Nanobody swaps against a putative quinol monooxygenase

The target is a putative quinol monooxygenase from Alphaproteobacteria, and the chain used here may be only one domain of it. Enzymes of this type use oxygen to oxidize quinols.

Target sequence: MFAVTVTFQVDPSQITPFKAAMRINAQSTLTQEEGCRQFDVCTTPERPSEVFLYEIYDNEAAFKSHMTTSHFEAFGQATKGMVISKDVKLFSEVQR

The binder is a nanobody, a single antibody domain that reaches its target mostly through three loops, CDR1, CDR2 and CDR3.

Starting nanobody sequence: QVQLQESGGGVVGPGGSLRLACAFSGRIDSIFPIAWFRQTPGEERDFVAAIILASGFTSYGDFVEGRFTITRDNAKNTVNLQMNFLKPEDTADYYCAAKELDGYGYRYGYWGQGTQVTVSS

Modelled complex:
């Protein structure tokens, strides 16, 4: 298993269209990619412009394959200019 | 245990249509997708289409280009794939798949035996 966390800080004026694009990206990833086990989109009212992703893949190769998909590219194009910052962390060991 | 059975494959000329059906039994969590994949011998499986039973959300592989439509029939416990404007490149074994929960999340762990689609020139 290979875990990925992403924290987005999003332009507050664009948070609604960002979340709409993210829902499509998450559902496309979960439906289309055999190598994706989990893709959670997390938000909280206390930080309304922050979006946190928790992603589980079969392995690192599956995560790299995810980044080559047309829905990943479409998400990037749809959200261009909306993201103030993005923090990505990779975890090669997942214990349950 | 979930069981899946495909039907509706066959031989058709270019530009023709086929309708595949996936009959399923057992407990399937409706918030997860049922999907169609296809495979040509010696190649990796390609994603064709998926539908989430609860919401009706659908997604399609890029090569579909609007030619296929996935639907659900809850009364018959089936998911159907209408395939129009078929091309020789669509020739493959078509598999129905459903998600299985394991210790790390959900994966397509339930698979039918497949149904052959042949588009002859």
């Amino acid at each position: 298993m290979f875990a990925v966390t992403v924290t987005f800080q999003v332009d507050p004026s664009q948070i609604t269209p960002f979340k709409a694009a993210m829902r499509i990206n998450a559902q496309s990833t979960l439906t289309q990619e055999e190598g994706c086990r989990q893709f959670d989109v997390c938000t909280t009212p206390e930080r309304p412009s922050e979006v946190f992703l928790y992603e589980i893949y079969d392995n690192e190769a599956a995560f790299k394959s995810h980044m080559t998909t047309s829905h990943f590219e479409a998400f990037g194009q749809a959200t261009k200019g909306m993201v103030i910052s993005k923090d990505v962390k990779l975890f090669s060991e997942v214990q349950r | 245990q979930v069981q899946l059975q495909e039907s509706g494959g066959g031989v058709v000329g270019p530009g023709g249509s086929l309708r595949l059906a996936c009959a399923f039994s057992g407990r399937i969590d409706s918030i997860f997708p049922i999907a169609w994949f296809r495979q040509t011998p010696g190649e990796e499986r390609d994603f064709v289409a998926a539908i989430i039973l609860a919401s009706g959300f659908t997604s399609y592989g890029d090569f579909v280009e609007g030619r296929f439509t996935i639907t659900r029939d809850n009364a018959k416990n089936t998911v159907n794939l209408q395939m129009n404007f078929l091309k020789p490149e669509d020739t493959a074994d078509y598999y129905c798949a459903a998600k299985e929960l394991d210790g790390y999340g959900y994966r397509y762990g339930y698979w039918g035996q497949g149904t052959q689609v042949t588009v002859s020139s």

Residues are numbered sequentially along each chain, so nanobody numbers may differ from antibody schemes. The site centers on a target helix carrying Gln27, Leu30 and Thr31, followed by a loop with the acidic residues Glu33 and Glu34. Beside them lie Arg37, on a strand, and Arg96, near the chain's end. The site therefore offers a modest greasy surface, polar side chains, and charges of both signs. At the start, the nanobody's Phe57 packed on Gln27 and Thr31, its Arg45 formed a salt bridge with Glu34, and its Asp102 formed another with Arg37.

The structures and the outcomes below are computer predictions of the binding interface, not laboratory measurements. Each trial was compared with the parent sequence, meaning the best design up to that point. Where swaps were made together, the outcome belongs to the set.

1. The first trial combined A54S in CDR2 with D102T in CDR3, and the pair was computed to be favorable. Position 54 had no steady target contact before or after. Asp102 had a salt bridge with the target's Arg37, which the uncharged Thr102 could not keep, and the binder's Arg107 also stopped packing on Arg37. Lys99 gained a hydrogen bond to the backbone of Cys36. That gain may have helped, but the contacts do not fully explain the result. Both swaps were carried forward into the parent sequence.

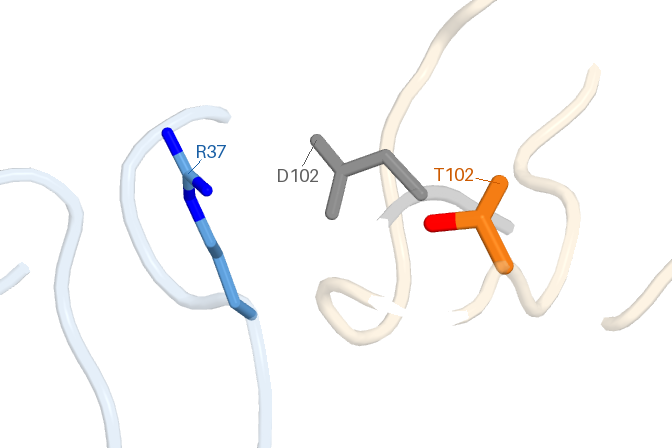
D102T near the target's Arg37, with the old side chain in gray, the new one in orange and the target residue in blue. Dashes in these pictures mark polar contacts in a single prediction; the text counts only contacts that most of the models share.

2. Next came F32H in CDR1 with K99D in CDR3. Together they were computed to be strongly unfavorable, and the prediction no longer settled on a reliable placement. In the parent sequence, Phe32 packed on the target's Leu30, while the Lys99 side chain hydrogen-bonded to the backbone of Leu30, Glu33 and Cys36. Asp99 would put a negative charge close to Glu33 and Glu34, so repulsion is a likely part of the cost. The parent sequence stayed as it was.

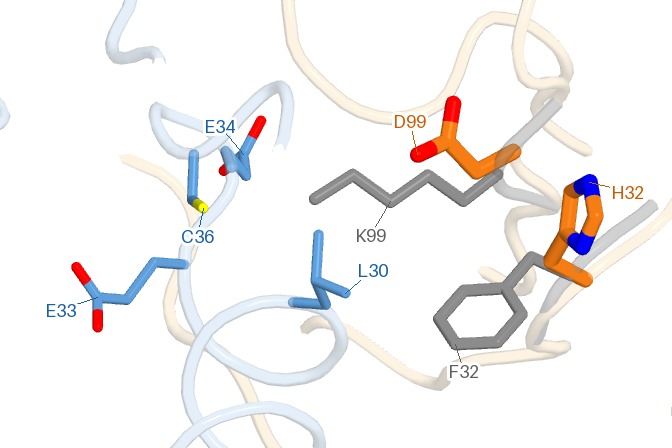
K99D and F32H laid onto the parent's pose, with the target's Leu30, Glu33, Glu34 and Cys36.

3. This trial changed two neighbors in CDR3, G105I and Y106L, and was computed to be strongly unfavorable. Gly105 had only grazed the target's Arg37 and Arg96, whereas Ile105 packed on Arg37. Tyr106 had paired backbone to backbone with Arg37; Leu106 packed on that arginine but lost the pairing. Tyr104 gained a backbone hydrogen bond to Arg96, yet Tyr108 no longer packed on Glu34. The lost pairing probably mattered, though the two swaps cannot be separated. Neither was kept.

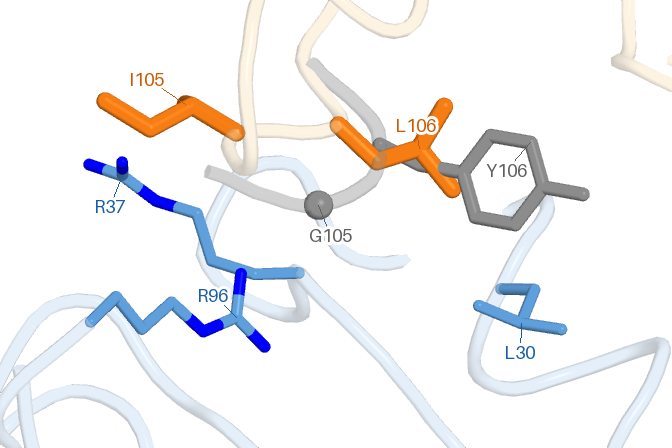
Y106L and G105I beside the target's Leu30, Arg37 and Arg96.

4. F32Y, G105N and Y106Q were tried together and computed to be unfavorable. Tyr32 still packed on the target's Leu30, as Phe32 had. Asn105 came near Arg37 without settling on it. Gln106 lost the backbone pairing with Arg37 and made only loose contact around Cys36, Arg37 and Gln38. The binder's Arg107 gained a salt bridge with the target's Asp58, but this did not make up the difference. As with Leu106, losing the pairing is a plausible cost. The parent sequence was unchanged.

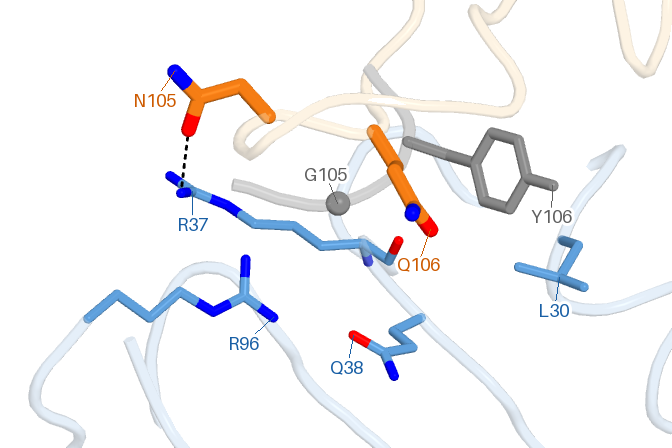
Y106Q and G105N near the target's Leu30, Arg37, Gln38 and Arg96.

5. In CDR2, I52A was paired with F57L, and the outcome was computed to be strongly unfavorable, with no dependable placement on the target. In the parent sequence, Ile52 packed on Gln27 and Thr31, and Phe57 packed on Gln27 and Ser28. Both replacements are smaller than the originals, so the likely problem is lost hydrophobic surface against the helix. The trial cannot say which position cost more, and both went back to their parent residues.

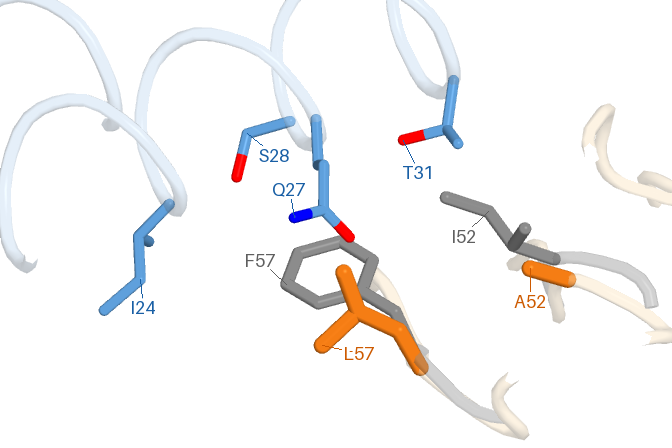
F57L and I52A laid onto the parent's pose, with the target's Ile24, Gln27, Ser28 and Thr31.

6. F57W in CDR2 was combined with G103N and G105I in CDR3, a set computed to be strongly unfavorable. Here too the model gave no trustworthy placement. Phe57 had packed on the target's Gln27 and Ser28, the backbone of Gly103 had hydrogen-bonded to Arg96, and Gly105 had sat lightly near Arg37 and Arg96. All three new residues are larger, so crowding is possible, but without a reliable pose it stays a guess. None was carried forward.

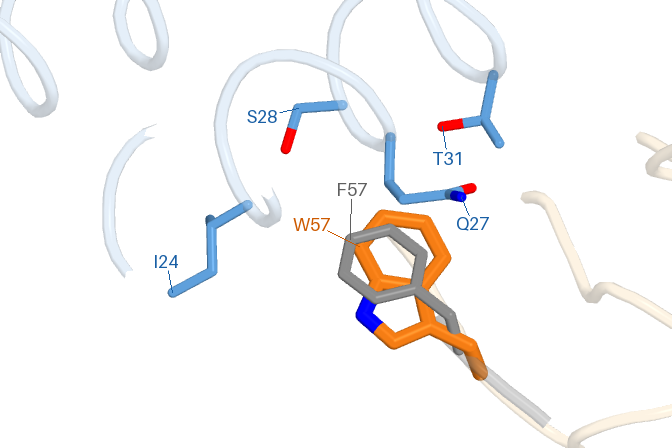
F57W with the target's Ile24, Gln27, Ser28 and Thr31.

7. The pair I52Q and Y108T was computed to be strongly unfavorable, and the nanobody shifted on the target. Ile52 had packed on Gln27 and Thr31, but Gln52 held no steady contact. Tyr108 had hydrogen-bonded to the backbone of Thr31 and packed on Glu34, whereas Thr108 bonded to Asp58 in the new pose. The shift also broke the salt bridge between the binder's Arg45 and Glu34 and pulled Phe47 and Ala50 off Thr31. Replacing a greasy and an aromatic side chain with smaller or more polar ones probably loosened the original grip. The parent sequence stood.

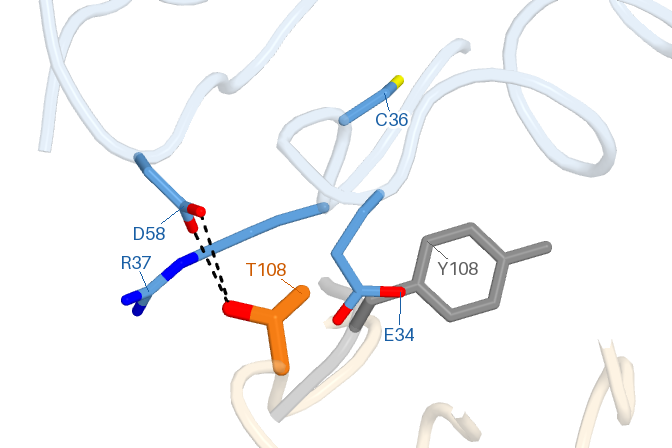
Y108T, with the old binder laid onto the new pose, near the target's Glu34, Cys36, Arg37 and Asp58.

8. Three swaps, F32V and P33V in CDR1 and I52T in CDR2, were computed to be unfavorable as a set. Val32 lost the packing on the target's Leu30 that Phe32 had provided. Val33 still packed on Thr31, as Pro33 had. Thr52 merely brushed Thr31 and lost Gln27. Tyr106 newly packed on Leu30 and Arg37, which was evidently not enough. The smaller side chains at 32 and 52 likely left less surface buried. All three were dropped.

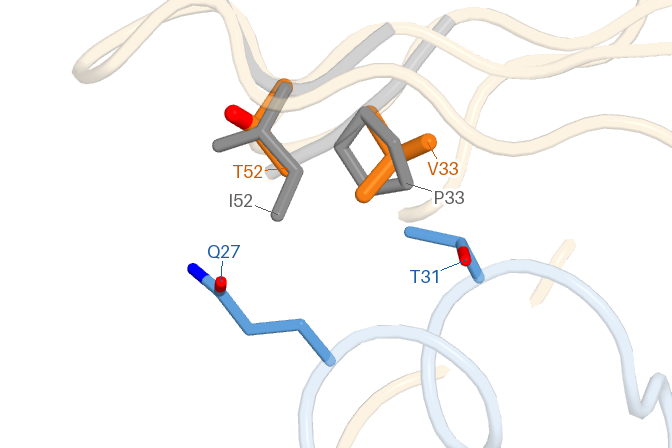
I52T and P33V against the target's Gln27 and Thr31.

9. P33N in CDR1 and F57L in CDR2 were computed to be unfavorable together. Asn33 kept the packing on the target's Thr31. Leu57 had only a faint contact with Gln27, where Phe57 had packed on both Gln27 and Ser28. Tyr106 gained packing on Arg37 and Trp111 on Glu34. The loss of the aromatic ring at 57 is the more visible change, though the pairing prevents a firm assignment. The parent sequence did not change.

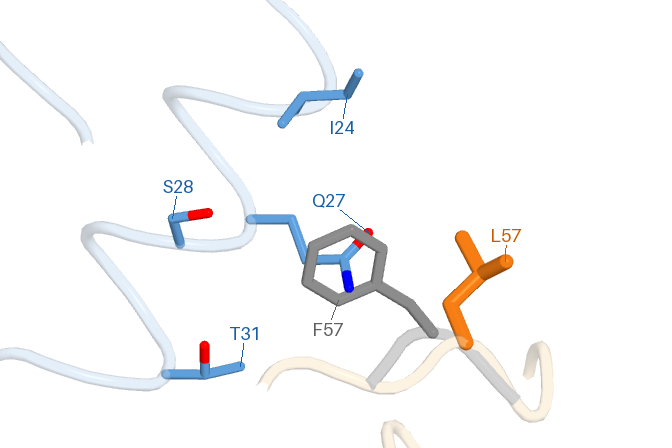
F57L near the target's Ile24, Gln27, Ser28 and Thr31.

10. A50T in CDR2 joined G105V in CDR3, and the combination was computed to be strongly unfavorable, without a credible placement. Ala50 is a small residue that packed on the target's Thr31, and Gly105 sat lightly beside Arg37 and Arg96. Both swaps add bulk where the parent sequence has little, so a poorer fit is a reasonable inference, but no reliable contacts exist to confirm it. Ala50 and Gly105 were retained.

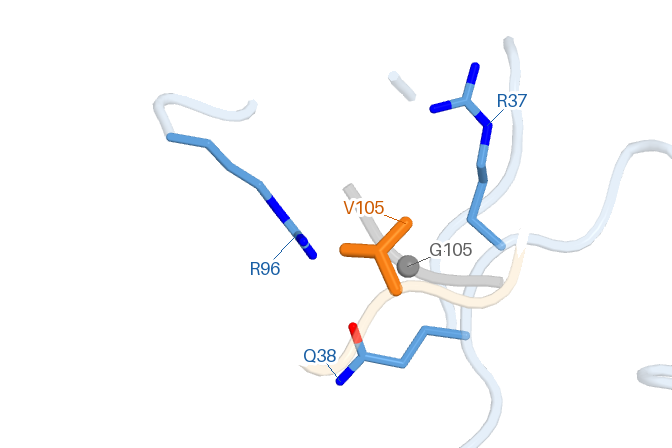
G105V near the target's Arg37, Gln38 and Arg96.

11. F32E in CDR1 with F57Y in CDR2 was computed to be strongly unfavorable. Glu32 lost all steady contact with the target, including the packing on Leu30. Tyr57 still packed on Gln27 and exchanged its packing on Ser28 for a hydrogen bond. Since position 57 stayed engaged, the charged residue facing greasy Leu30 may have been the larger problem, although the swaps were not tested apart. Both phenylalanines remained.

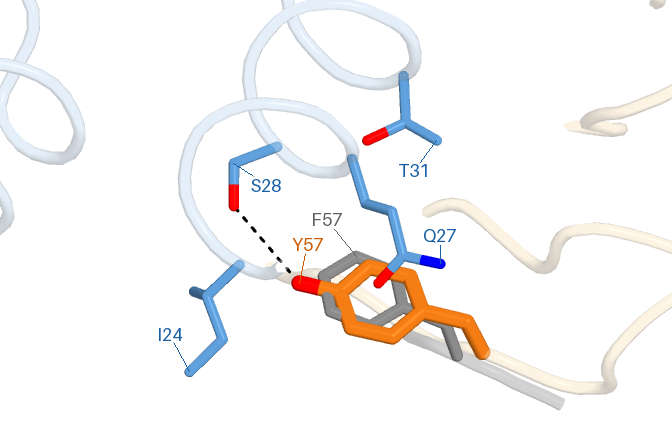
F57Y with the target's Ile24, Gln27, Ser28 and Thr31.

12. S30N in CDR1 and R107K in CDR3 were computed to be favorable. Position 30 had no steady target contact with either residue. Arg107 had none in the parent sequence, while Lys107 came close to the target's Arg37, a meeting of like charges that would not normally help. Elsewhere, Tyr104 gained a backbone hydrogen bond to Arg37, and Trp111 packed on Glu34. These contacts may contribute, but they do not clearly account for the gain. Both swaps entered the parent sequence.

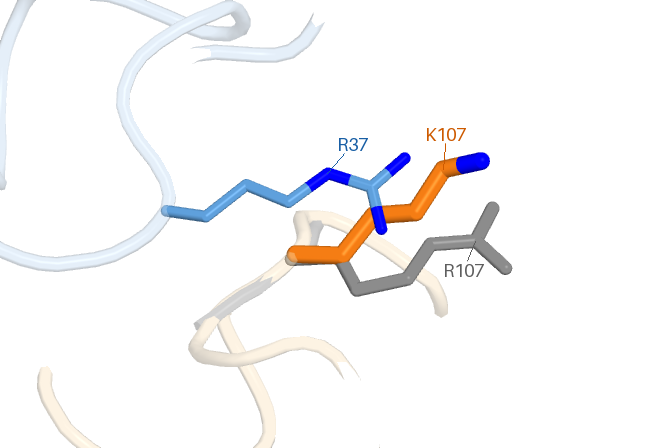
R107K beside the target's Arg37.

13. P33A in CDR1, S55D in CDR2 and E100V in CDR3 were computed to be favorable as a set. Ala33 touched the target's Thr31 more lightly than Pro33 had. Position 100 had no steady contact before or after. Ser55 had only skimmed Gln27, but Asp55 formed a salt bridge with Arg23 and a hydrogen bond to Gln27. Phe57 also began packing on Ile24, and Lys107 moved out of Arg37's reach. The opposite charges of Asp55 and Arg23 offer the clearest likely reason, though no trial tested S55D alone. All three swaps were carried forward.

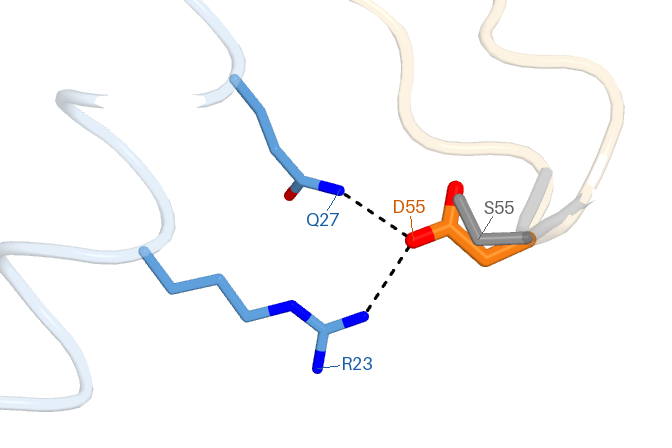
S55D near the target's Arg23 and Gln27.

14. D55K in CDR2 and Y106D in CDR3 were computed to be strongly unfavorable together. Lys55 gave up the salt bridge with the target's Arg23 and had only slight contact with Gln27. Asp106 kept the backbone pairing with Arg37, so loss of that pairing cannot explain this result. Phe57 left Ile24, Lys99 lost its bond to the Glu33 backbone, and Gly103 lost its bond to Arg96. Placing a positive charge at 55, near Arg23, was probably costly. Neither swap was kept.

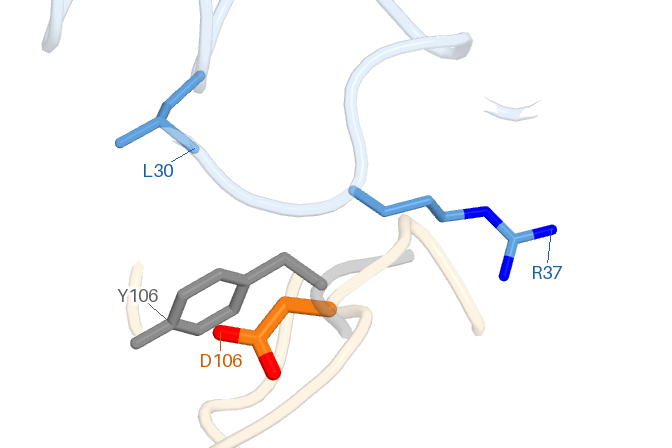
Y106D with the target's Leu30 and Arg37.

15. F32T in CDR1 and A50S in CDR2 were computed to be unfavorable. Ser50 kept its packing on the target's Thr31 and added a hydrogen bond to it. Thr32, however, lost the contact with Leu30, and the binder's Phe47 no longer packed on Thr31. Lys99 and Tyr106 moved onto Leu30, while Lys107 returned to the neighborhood of Arg37. The smaller, more polar residue at 32 is a likely contributor. The parent sequence was left alone.

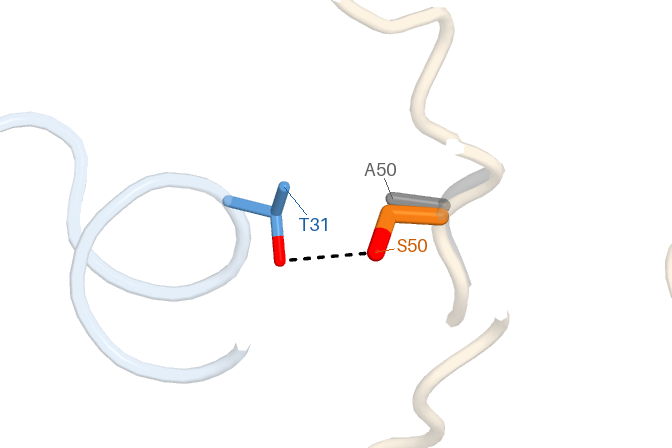
A50S against the target's Thr31.

16. D55L in CDR2 with Y108F in CDR3 was computed to be unfavorable. Leu55 has no charge, so the salt bridge with the target's Arg23 disappeared, leaving slight contact with Gln27. Phe108 has no hydroxyl group, and the hydrogen bond to the Thr31 backbone went with it; packing on Glu34 survived, but packing on Thr31 did not. Either loss could explain the outcome. Asp55 and Tyr108 stayed.

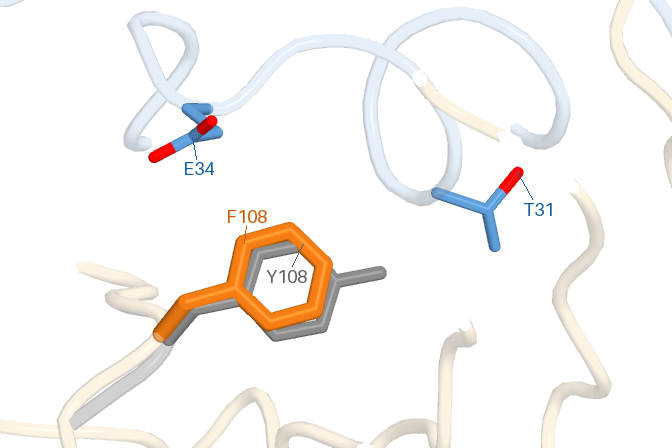
Y108F beside the target's Thr31 and Glu34.

17. S59N in CDR2 and G105K in CDR3 were computed to be unfavorable. Asn59 reproduced the old contacts, a hydrogen bond to the target's Thr31 and packing on Gln32. Lys105 reached much further than glycine, packing on Arg37 and Ile56 and hydrogen-bonding to Gln38, but it also sat near the like-charged Arg96. Gly103 lost its backbone bond to Arg96. Extra contacts did not bring a better prediction, perhaps because of that positive crowding. Both swaps were set aside.

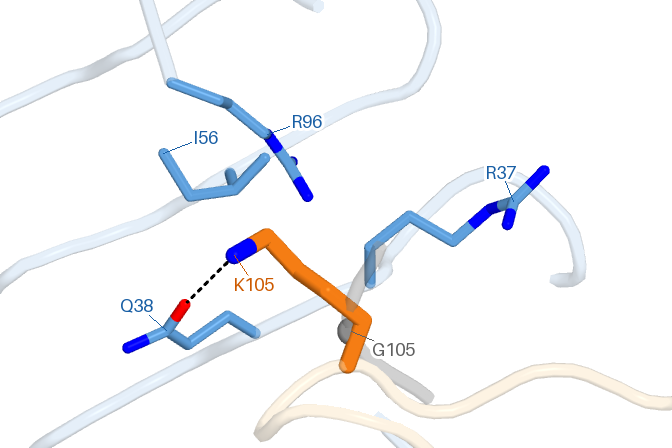
G105K among the target's Arg37, Gln38, Ile56 and Arg96.

18. F57W and S59G in CDR2, with G103I in CDR3, were computed to be unfavorable. Trp57 packed on the target's Gln27, Ser28 and Thr31 and hydrogen-bonded to Gln27, but it left Ile24. Gly59, lacking a side chain, lost both the hydrogen bond to Thr31 and the packing on Gln32. Ile103 kept the backbone bond to Arg96, while Asp55 lost its bond to Gln27. The bare position at 59 is a probable part of the cost. The parent sequence remained in place.

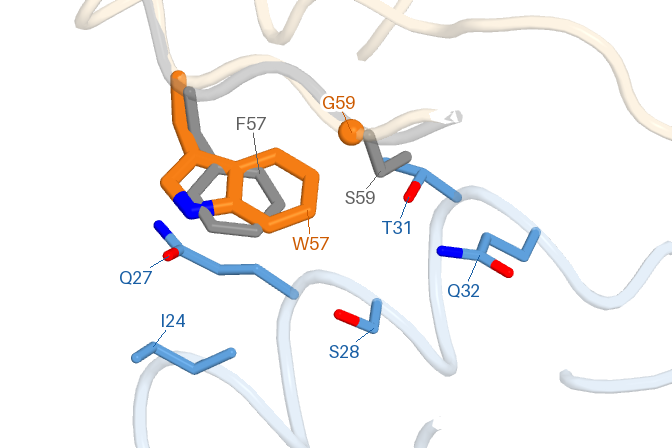
F57W and S59G near the target's Ile24, Gln27, Ser28, Thr31 and Gln32.

The best design overall was therefore the parent sequence set in trial 13. It carries S30N, P33A, A54S, S55D, E100V, D102T and R107K, and was computed to be strongly favorable relative to the start.

Final nanobody sequence: QVQLQESGGGVVGPGGSLRLACAFSGRIDNIFAIAWFRQTPGEERDFVAAIILSDGFTSYGDFVEGRFTITRDNAKNTVNLQMNFLKPEDTADYYCAAKVLTGYGYKYGYWGQGTQVTVSS

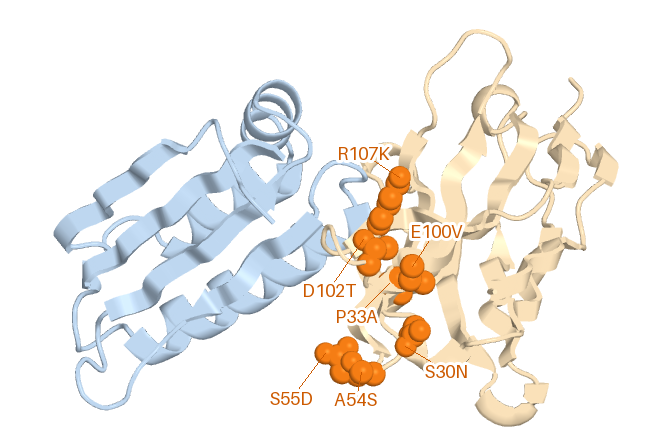
The whole final complex, with the target in pale blue, the binder in pale orange and the side chains that differ from the start as orange spheres.

What does this target want from a binder? The predictions favor a greasy, well-filled contact with the helix. Phe57 and Ile52 cover Gln27 and its neighbors, and Phe32 covers Leu30. No replacement at these three positions appeared in a favorable trial, including tyrosine at 32 and tryptophan at 57, which still made contact. Ala50 suits a spot that seems to call for a small residue, and Ser59 supplies a polar side chain for Thr31 and Gln32.

Charge should answer charge. The predictions favor a negative residue at 55, facing Arg23, and a positive one at 99, beside the acidic loop; Arg45 likewise pairs with Glu34. Yet not every salt bridge proved necessary, since the design improved in the trial that removed Asp102's.

In CDR3, the predictions favor tyrosine at 106, with its backbone pairing to Arg37, and at 108, where the hydroxyl group can reach the Thr31 backbone. Glycine is the safer choice at 103 and 105, as every larger residue tried there came with a worse prediction.

What to avoid, then, is shrinking or charging the greasy contacts, putting positive charge near Arg23 or Arg96, and adding bulk at the glycines. Most of these lessons come from swaps made together, so they are best read as leanings, not as proven effects of single residues.